Side-chain swaps in a nanobody against a Penicillium gag domain protein

The target was a retrotransposon gag domain-containing protein from Penicillium.

Target sequence: MGDVTKEIFVSYTVFKKKLEQTFGDIDAARTAERRLNRLRQTGSASVYAAEFQQIISHLDFDDDTYIWLFERGLKEDVKDELIRVDRPDELHKIIELAVKFDNRLYKRKLQRRELRQGGSR

Starting nanobody, numbered sequentially along the chain: QVQLVESGGGLVQPGGSLRLSCVASGFTSRSTAYNWFRQAPGKEREFVAGVIWSMDITYYADSVKGRFTVSRDDAKNTVYLQMNSLKPEDTGVYYCKRYIRAIGEDLWGQGTQVTVSS

The two are predicted to dock like this:
């Protein structure tokens, strides 16, 4: 990375294909951006992550950006757990952690409910 | 050809200000995101700030929040990092970065040196 600037040659063929994709992709990308901007975890982190991954398949951001957007949409208790660990630099690792923490928090929520109700039945 | 070129670095006293520029050439100004990173001598490269161009979203590392501002100029295809209230801890080489989906890789600029010293 130092003295070498990575130059990306965009050949005429690649440019032409990019232009054709751009006409179709602009509408899909704008739709995906609107969906992503409003996407929030309302249930399980697993369902949220699946929706997130489907939406971003239409976009051209980097992992650092996706990680921020993904974390922004998580429930606060899941976010709090993610802050307590070393942050991975890959989206799939962040997703795995979020699902793991959400599952653990859900099990503990069930245990607390049972204790308050006297262990139902 | 696709390039990112940073500029605007220099020597500044603590409490001073600098504005960095990242000029992107060979890109369209559609849906993309840019990130600013910095690397101090002997340390790992760290995230500073980001902009999601198409969504008009900016976000910041906690260490720079309230002091740094990211902005953009679509006509010039340029991302700016306005750095105010600079501290010696802000010293380092500042890089801008974006992802290029066509090759599946990040594109980094060569960096610009910022030195905050009395």
């Amino acid at each position: 990375m130092g003295d070498v600037t990575k130059e990306i040659f965009v050949s005429y063929t690649v440019f032409k294909k990019k232009l054709e994709q751009t006409f179709g992709d602009i509408d899909a990308a704008r739709t995906a951006e609107r969906r992503l901007n409003r996407l929030r975890q309302t249930g399980s982190a697993s369902v949220y992550a699946a929706e997130f991954q489907q939406i971003i398949s239409h976009l051209d951001f980097d992992d650092d950006t996706y990680i921020w957007l993904f974390e922004r949409g998580l429930k606060e208790d899941v976010k709090d757990e993610l802050i307590r660990v070393d942050r991975p630099d890959e989206l799939h690792k962040i997703i795995e952690l979020a699902v793991k923490f959400d599952n653990r928090l859900y099990k503990r929520k069930l245990q607390r409910r049972e204790l308050r109700q006297g262990g139902s039945r | 050809q696709v390039q990112l070129v940073e500029s605007g670095g220099g020597l500044v006293q603590p409490g001073g200000s600098l504005r960095l520029s990242c000029v992107a050439s060979g890109f369209t100004s559609r849906s993309t995101a840019y990130n600013w990173f910095r690397q101090a001598p002997g340390k790992e490269r760290e995230f500073v700030a980001g902009v999601i161009w198409s969504m008009d979203i900016t976000y910041y590392a906690d260490s720079v929040k309230g002091r740094f501002t990211v902005s953009r100029d679509d006509a010039k295809n340029t991302v700016y990092l306005q750095m105010n209230s600079l501290k010696p801890e802000d010293t380092g080489v500042y890089y801008c970065k974006r992802y290029i989906r066509a090759i599946g890789e990040d594109l980094w600029g060569q960096g610009t040196q910022v030195t905050v010293s009395s």

All structures and binding outcomes here were predictions, with no experiment behind them.

The first mutant was L107E, at a CDR3 leucine that only grazed the target's Lys6. The target was predicted to be bound less well than by the starting nanobody, which remained the working design. The mutant could not be placed with confidence, and so marginal a contact did little to explain why.

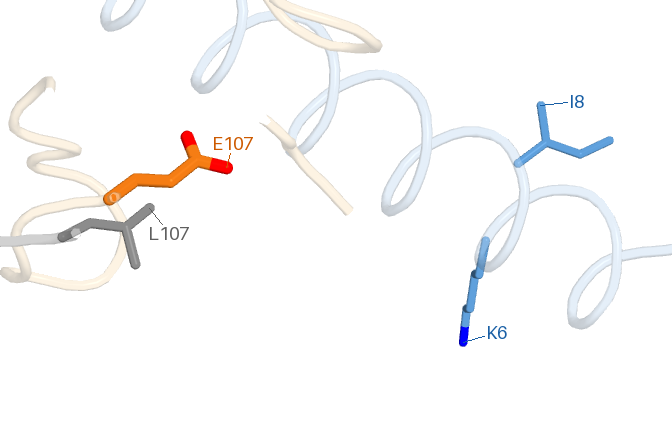
L107E near the target's Lys6 and Ile8, with the old side chain gray, the new one orange and target residues blue. Dashes in these pictures mark polar contacts in a single prediction; some don't hold up in repeat predictions, and the text doesn't count them.

Y59K replaced a CDR2 tyrosine that hydrogen-bonded to the target's Thr65 and lay against Trp68. The swap came out unfavorable for predicted binding and was dropped. No reliable pose emerged, perhaps because a flexible lysine offers tryptophan no flat ring to rest on.

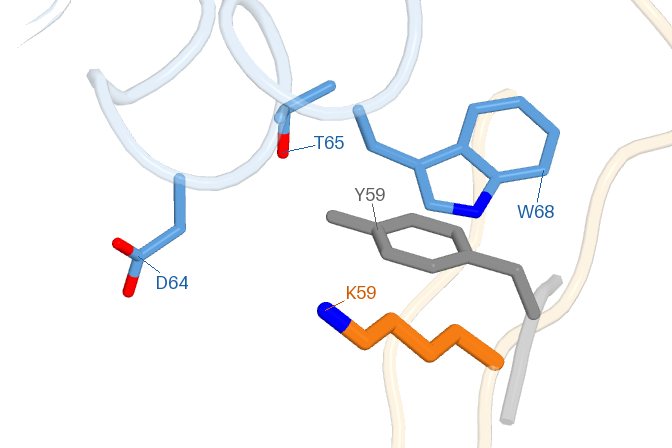
Y59K beside the target's Asp64, Thr65 and Trp68.

S54K+R101Y changed two loops. Ser54 in CDR2 hydrogen-bonded to the target's Glu33, while Arg101 in CDR3 packed and formed a salt bridge with Asp60 and hydrogen-bonded to the backbone of Ser57. I'd call this pair a heavy loser for predicted binding. Its pose was uncertain. Losing the salt bridge or crowding the serine's site could each have been responsible.

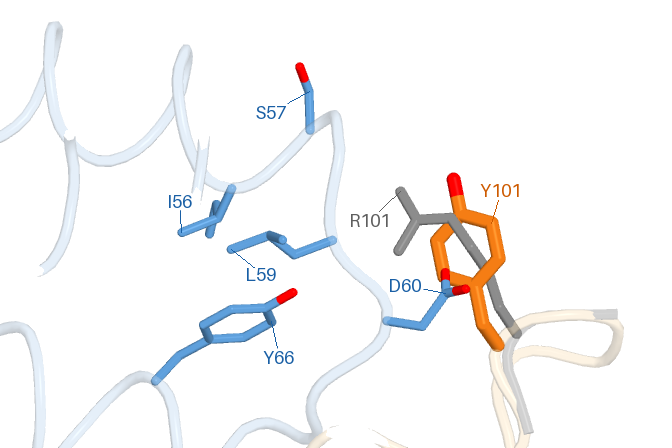
R101Y, overlaid on the earlier pose, near the target's Ser57, Leu59 and Asp60.

S31T+L107V involved two peripheral residues: Ser31 in CDR1 brushed the target's Glu33, Asp60 and Phe61, and Leu107 brushed Lys6. The mutant showed poorer modelled binding and was set aside. It had no dependable pose, and the faint original contacts implicated neither swap in particular.

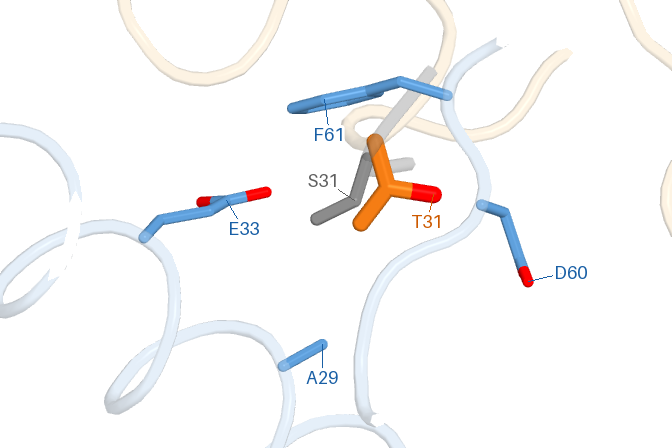
S31T among the target's Ala29, Glu33, Asp60 and Phe61.

I52W altered a CDR2 isoleucine that packed against the target's Phe61, Thr65 and Leu69. The mutation boosted predicted affinity and became part of the working design. The pose shifted, and Trp52 kept Phe61 and Leu69, gave up Thr65, and reached Glu33, Leu36 and Asn37, with a hydrogen bond to Glu33. The nanobody's Met55 meanwhile traded the target's Phe61 for Arg34. The indole probably suited this patch because it could cover a broad hydrophobic surface while donating a hydrogen bond to the acid at its edge.

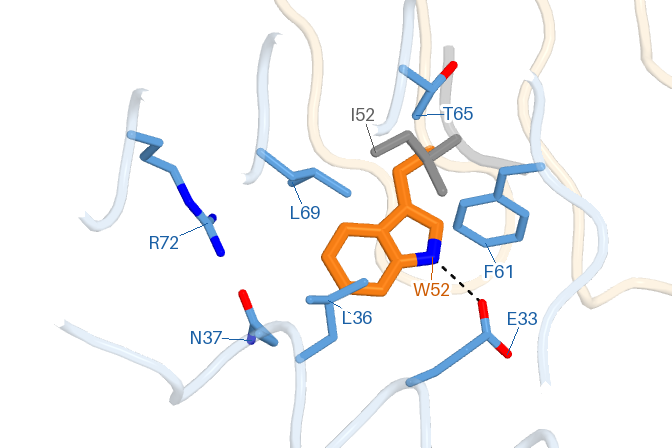
I52W with the target's Glu33, Leu36, Asn37, Phe61, Thr65 and Leu69.

W52Q+S54R replaced that tryptophan along with Ser54, which still hydrogen-bonded to the target's Glu33. The target was expected to be bound far more weakly than by the working design. No trustworthy pose was found. Glutamine would have given up much of the indole's packing surface, though this was also the second time a long, basic residue at 54 had accompanied a large loss.

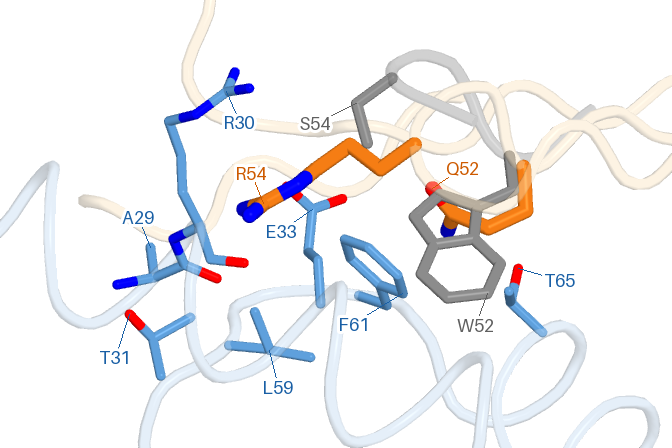
W52Q+S54R, overlaid on the earlier pose, near the target's Glu33, Phe61 and Thr65.

T32S removed a methyl group from a CDR1 threonine in light contact with the target's Glu33 and Phe61. The prediction was unfavorable, so threonine stayed. Serine made the same glancing contacts, which left the loss unexplained; the branched side chain may have helped to shape the loop.

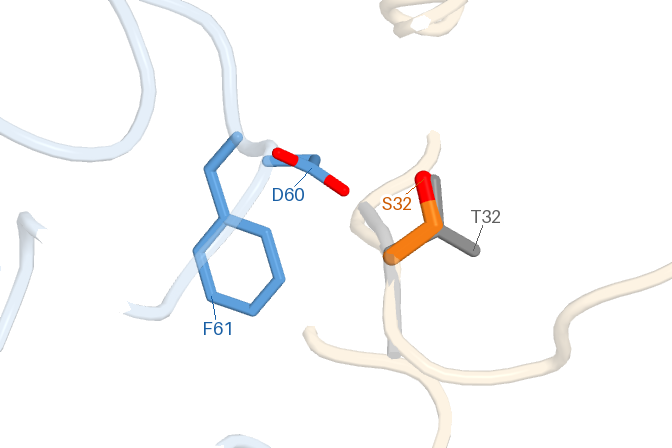
T32S near the target's Asp60 and Phe61.

M55K changed the CDR2 methionine resting on the target's Glu33 and Arg34. I'd count it a loser by a wide margin in predicted binding. The model settled on no convincing pose. Although lysine might have paired with Glu33, it would also have brought a positive charge up to Arg34, where neutral methionine could pack without repulsion.

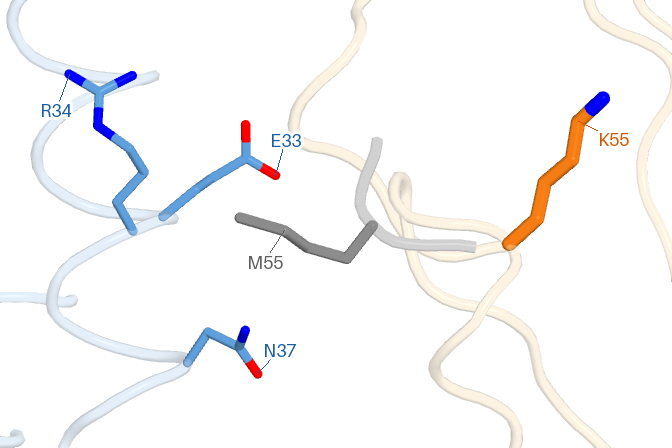
M55K, overlaid on the earlier pose, beside the target's Glu33, Arg34 and Asn37.

S31T+T32A returned to CDR1, where Ser31 now skimmed the target's Ala29, Glu33, Leu59 and Phe61, and Thr32 skimmed Glu33 and Phe61. This mutant showed weaker computed binding and was not kept. Thr31 packed against Ala29 and Glu33, while Ala32 retained only a faint touch on Phe61. Trimming Thr32 may again have been the cost, but the two swaps could not be separated.

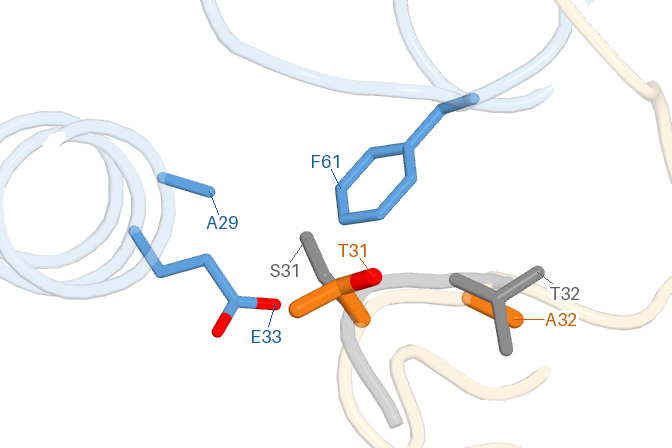
S31T+T32A near the target's Ala29, Glu33 and Phe61, with the earlier nanobody overlaid on the new pose.

K97I+Y99I replaced two CDR3 residues. Lys97 formed salt bridges with the target's Asp62 and Asp64, and Tyr99 packed along Asp60, Phe61 and Asp62. The pair severely compromised predicted affinity, and the pose became unreliable. Two isoleucines, with neither charge nor hydrogen-bonding side chains, were presumably a poor match for so acidic a stretch.

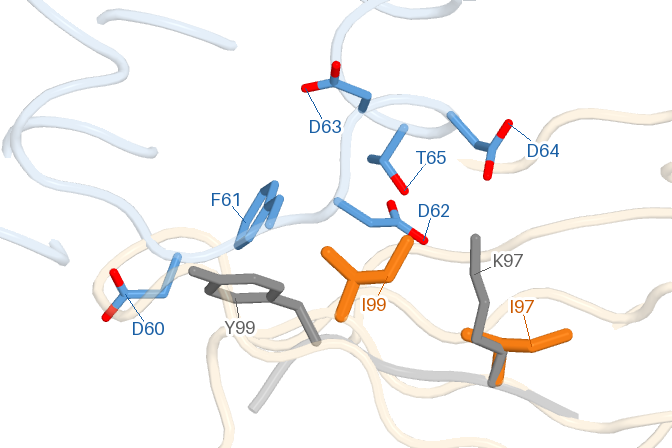
K97I+Y99I, overlaid on the earlier pose, along the target's Asp60 to Thr65.

Y59I revisited the tyrosine that hydrogen-bonded to the target's Thr65 and packed on Trp68. The target was predicted to be bound much less well than by the working design. As with lysine, there was no secure pose. Hydrophobicity alone seemed insufficient, which suggested that Trp68 preferred an aromatic partner.

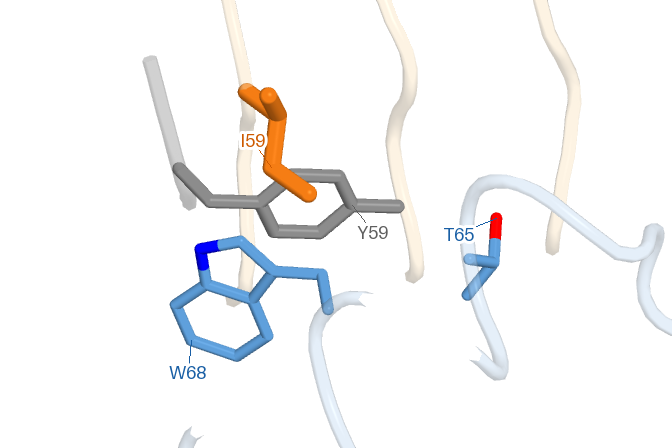
Y59I beside the target's Thr65 and Trp68.

R30T+A102S changed one residue in CDR1 and one in CDR3, neither in steady contact with the target. The predicted effect was favorable, and both swaps joined the working design. Thr30 just grazed the target's own Arg30, and Ser102 still made no lasting contact. Removing a positive charge near that arginine might have helped, but the contacts gave no clear explanation, and neither swap was tried alone.

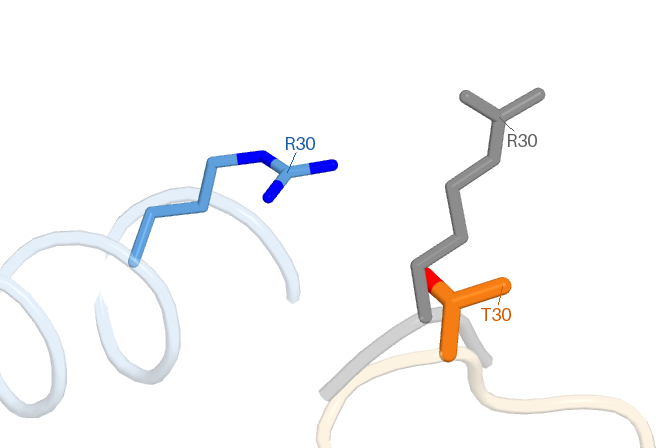
The nanobody's R30T near the target's Arg30.

N35Q lengthened a CDR1 asparagine that hydrogen-bonded to the target's Asp62 and Thr65. I'd call it a major loser for predicted binding. Gln35 kept both hydrogen bonds, but the nanobody's framework Phe37 lost its packing on the target's Asp64. Its Asp106 also drew away from the target's Asp62, and relief of that like-charge contact evidently did not compensate. The extra methylene may have wedged the surfaces apart.

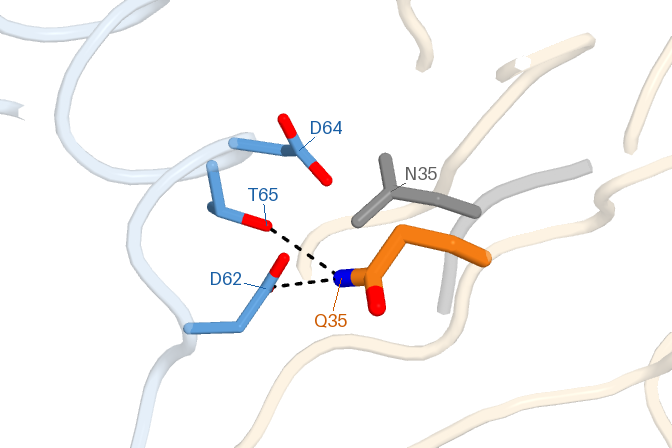
N35Q with the target's Asp62, Asp64 and Thr65.

Y59H again replaced the tyrosine contacting the target's Thr65 and Trp68. The mutant showed better predicted binding and became the working design. His59 still packed on Trp68 but made no hydrogen bond to Thr65, and the nanobody's Asn35 gained one to Trp68. Taken with lysine and isoleucine, this suggested that the ring mattered more than the hydroxyl, and that a smaller ring let Trp68 settle toward Asn35.

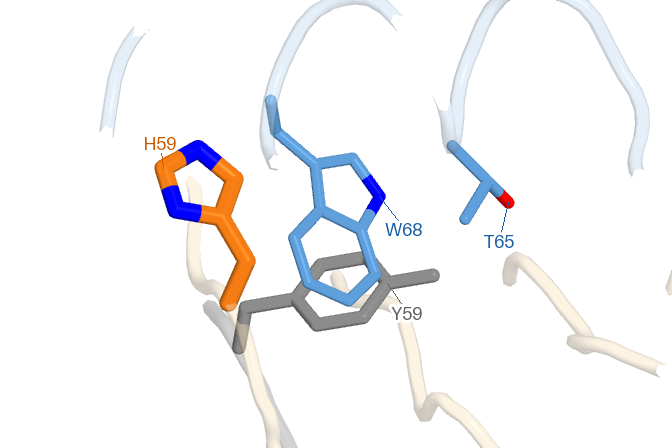
Y59H next to the target's Thr65 and Trp68.

V51Q+Y99F altered Val51 in CDR2, which only brushed the target's Trp68, and Tyr99, which lay along Asp60, Phe61 and Asp62. The pair sharply reduced expected affinity and was discarded. The mutant could not be positioned reliably. The tyrosine hydroxyl may have suited its acidic surroundings, or glutamine may have disturbed the base of CDR2.

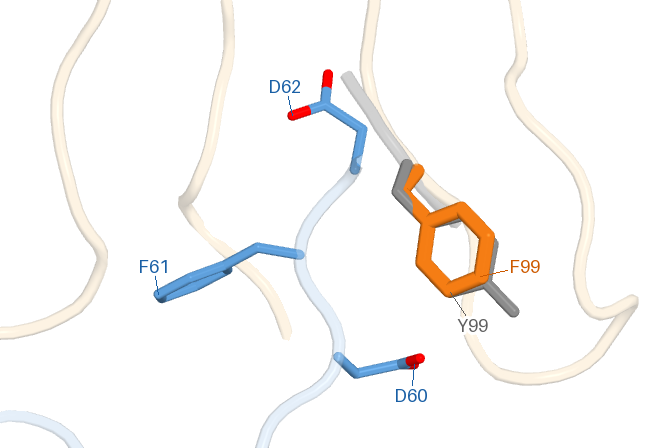
Y99F against the target's Asp60, Phe61 and Asp62.

N35L+Y99R replaced Asn35, now hydrogen-bonded to the target's Asp62, Thr65 and Trp68, together with the same Tyr99. Binding was predicted to be far weaker than with the working design, and the pose was again uncertain. Leucine could not make the asparagine's side-chain hydrogen bonds, and arginine, though complementary in charge, removed the ring beside Phe61. Either could have caused the loss.

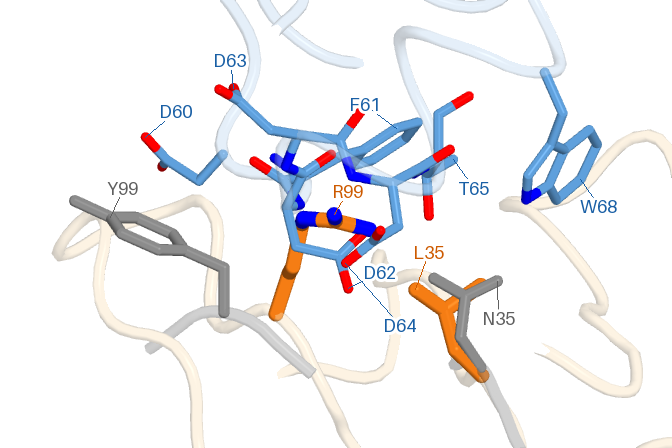
N35L+Y99R, overlaid on the earlier pose, near the target's Asp60 to Thr65 and Trp68.

The best design overall carried R30T+I52W+Y59H+A102S. Its interface was modelled with confidence, and its predicted binding was far better than that of the starting nanobody.

Final sequence: QVQLVESGGGLVQPGGSLRLSCVASGFTSTSTAYNWFRQAPGKEREFVAGVWWSMDITHYADSVKGRFTVSRDDAKNTVYLQMNSLKPEDTGVYYCKRYIRSIGEDLWGQGTQVTVSS

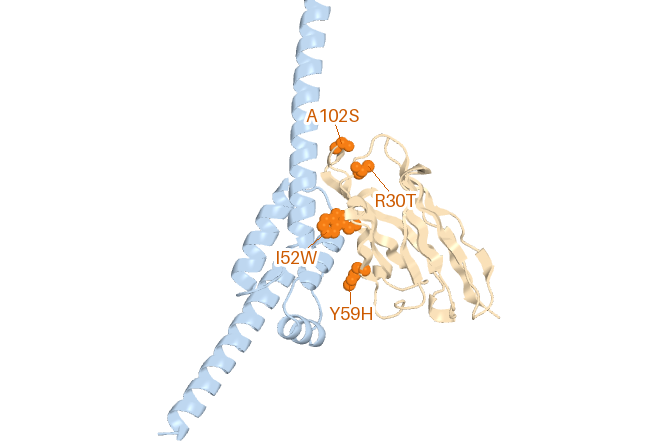
The final complex, with the target pale blue, the nanobody pale orange and the changed side chains as orange spheres.

For this target, the predictions favored a large aromatic hydrogen-bond donor at nanobody position 52, spanning the target's Glu33, Leu36, Asn37, Phe61 and Leu69. Next to it, the best design kept small, polar Ser31 and Ser54 bonded to Glu33, and neutral Met55 against Arg34. The target's Trp68 was best served by a compact aromatic ring at 59, with the nanobody's Phe47 also packing on it. Position 35 favored the short amide of asparagine, bonded to Asp62, Thr65 and Trp68 and leaving the nanobody's Phe37 in contact with Asp64.

The target's acidic Asp60, Asp62 and Asp64 appeared to want the positive charges of Lys97 and Arg101, with Tyr99 lying along the loop, although those three positions were only changed in double mutants. The predictions argued against a nonaromatic residue at 59, a longer one at 35, lysine at 55, trimming Thr32 and, less certainly, long basic side chains at 54 or replacing Leu107.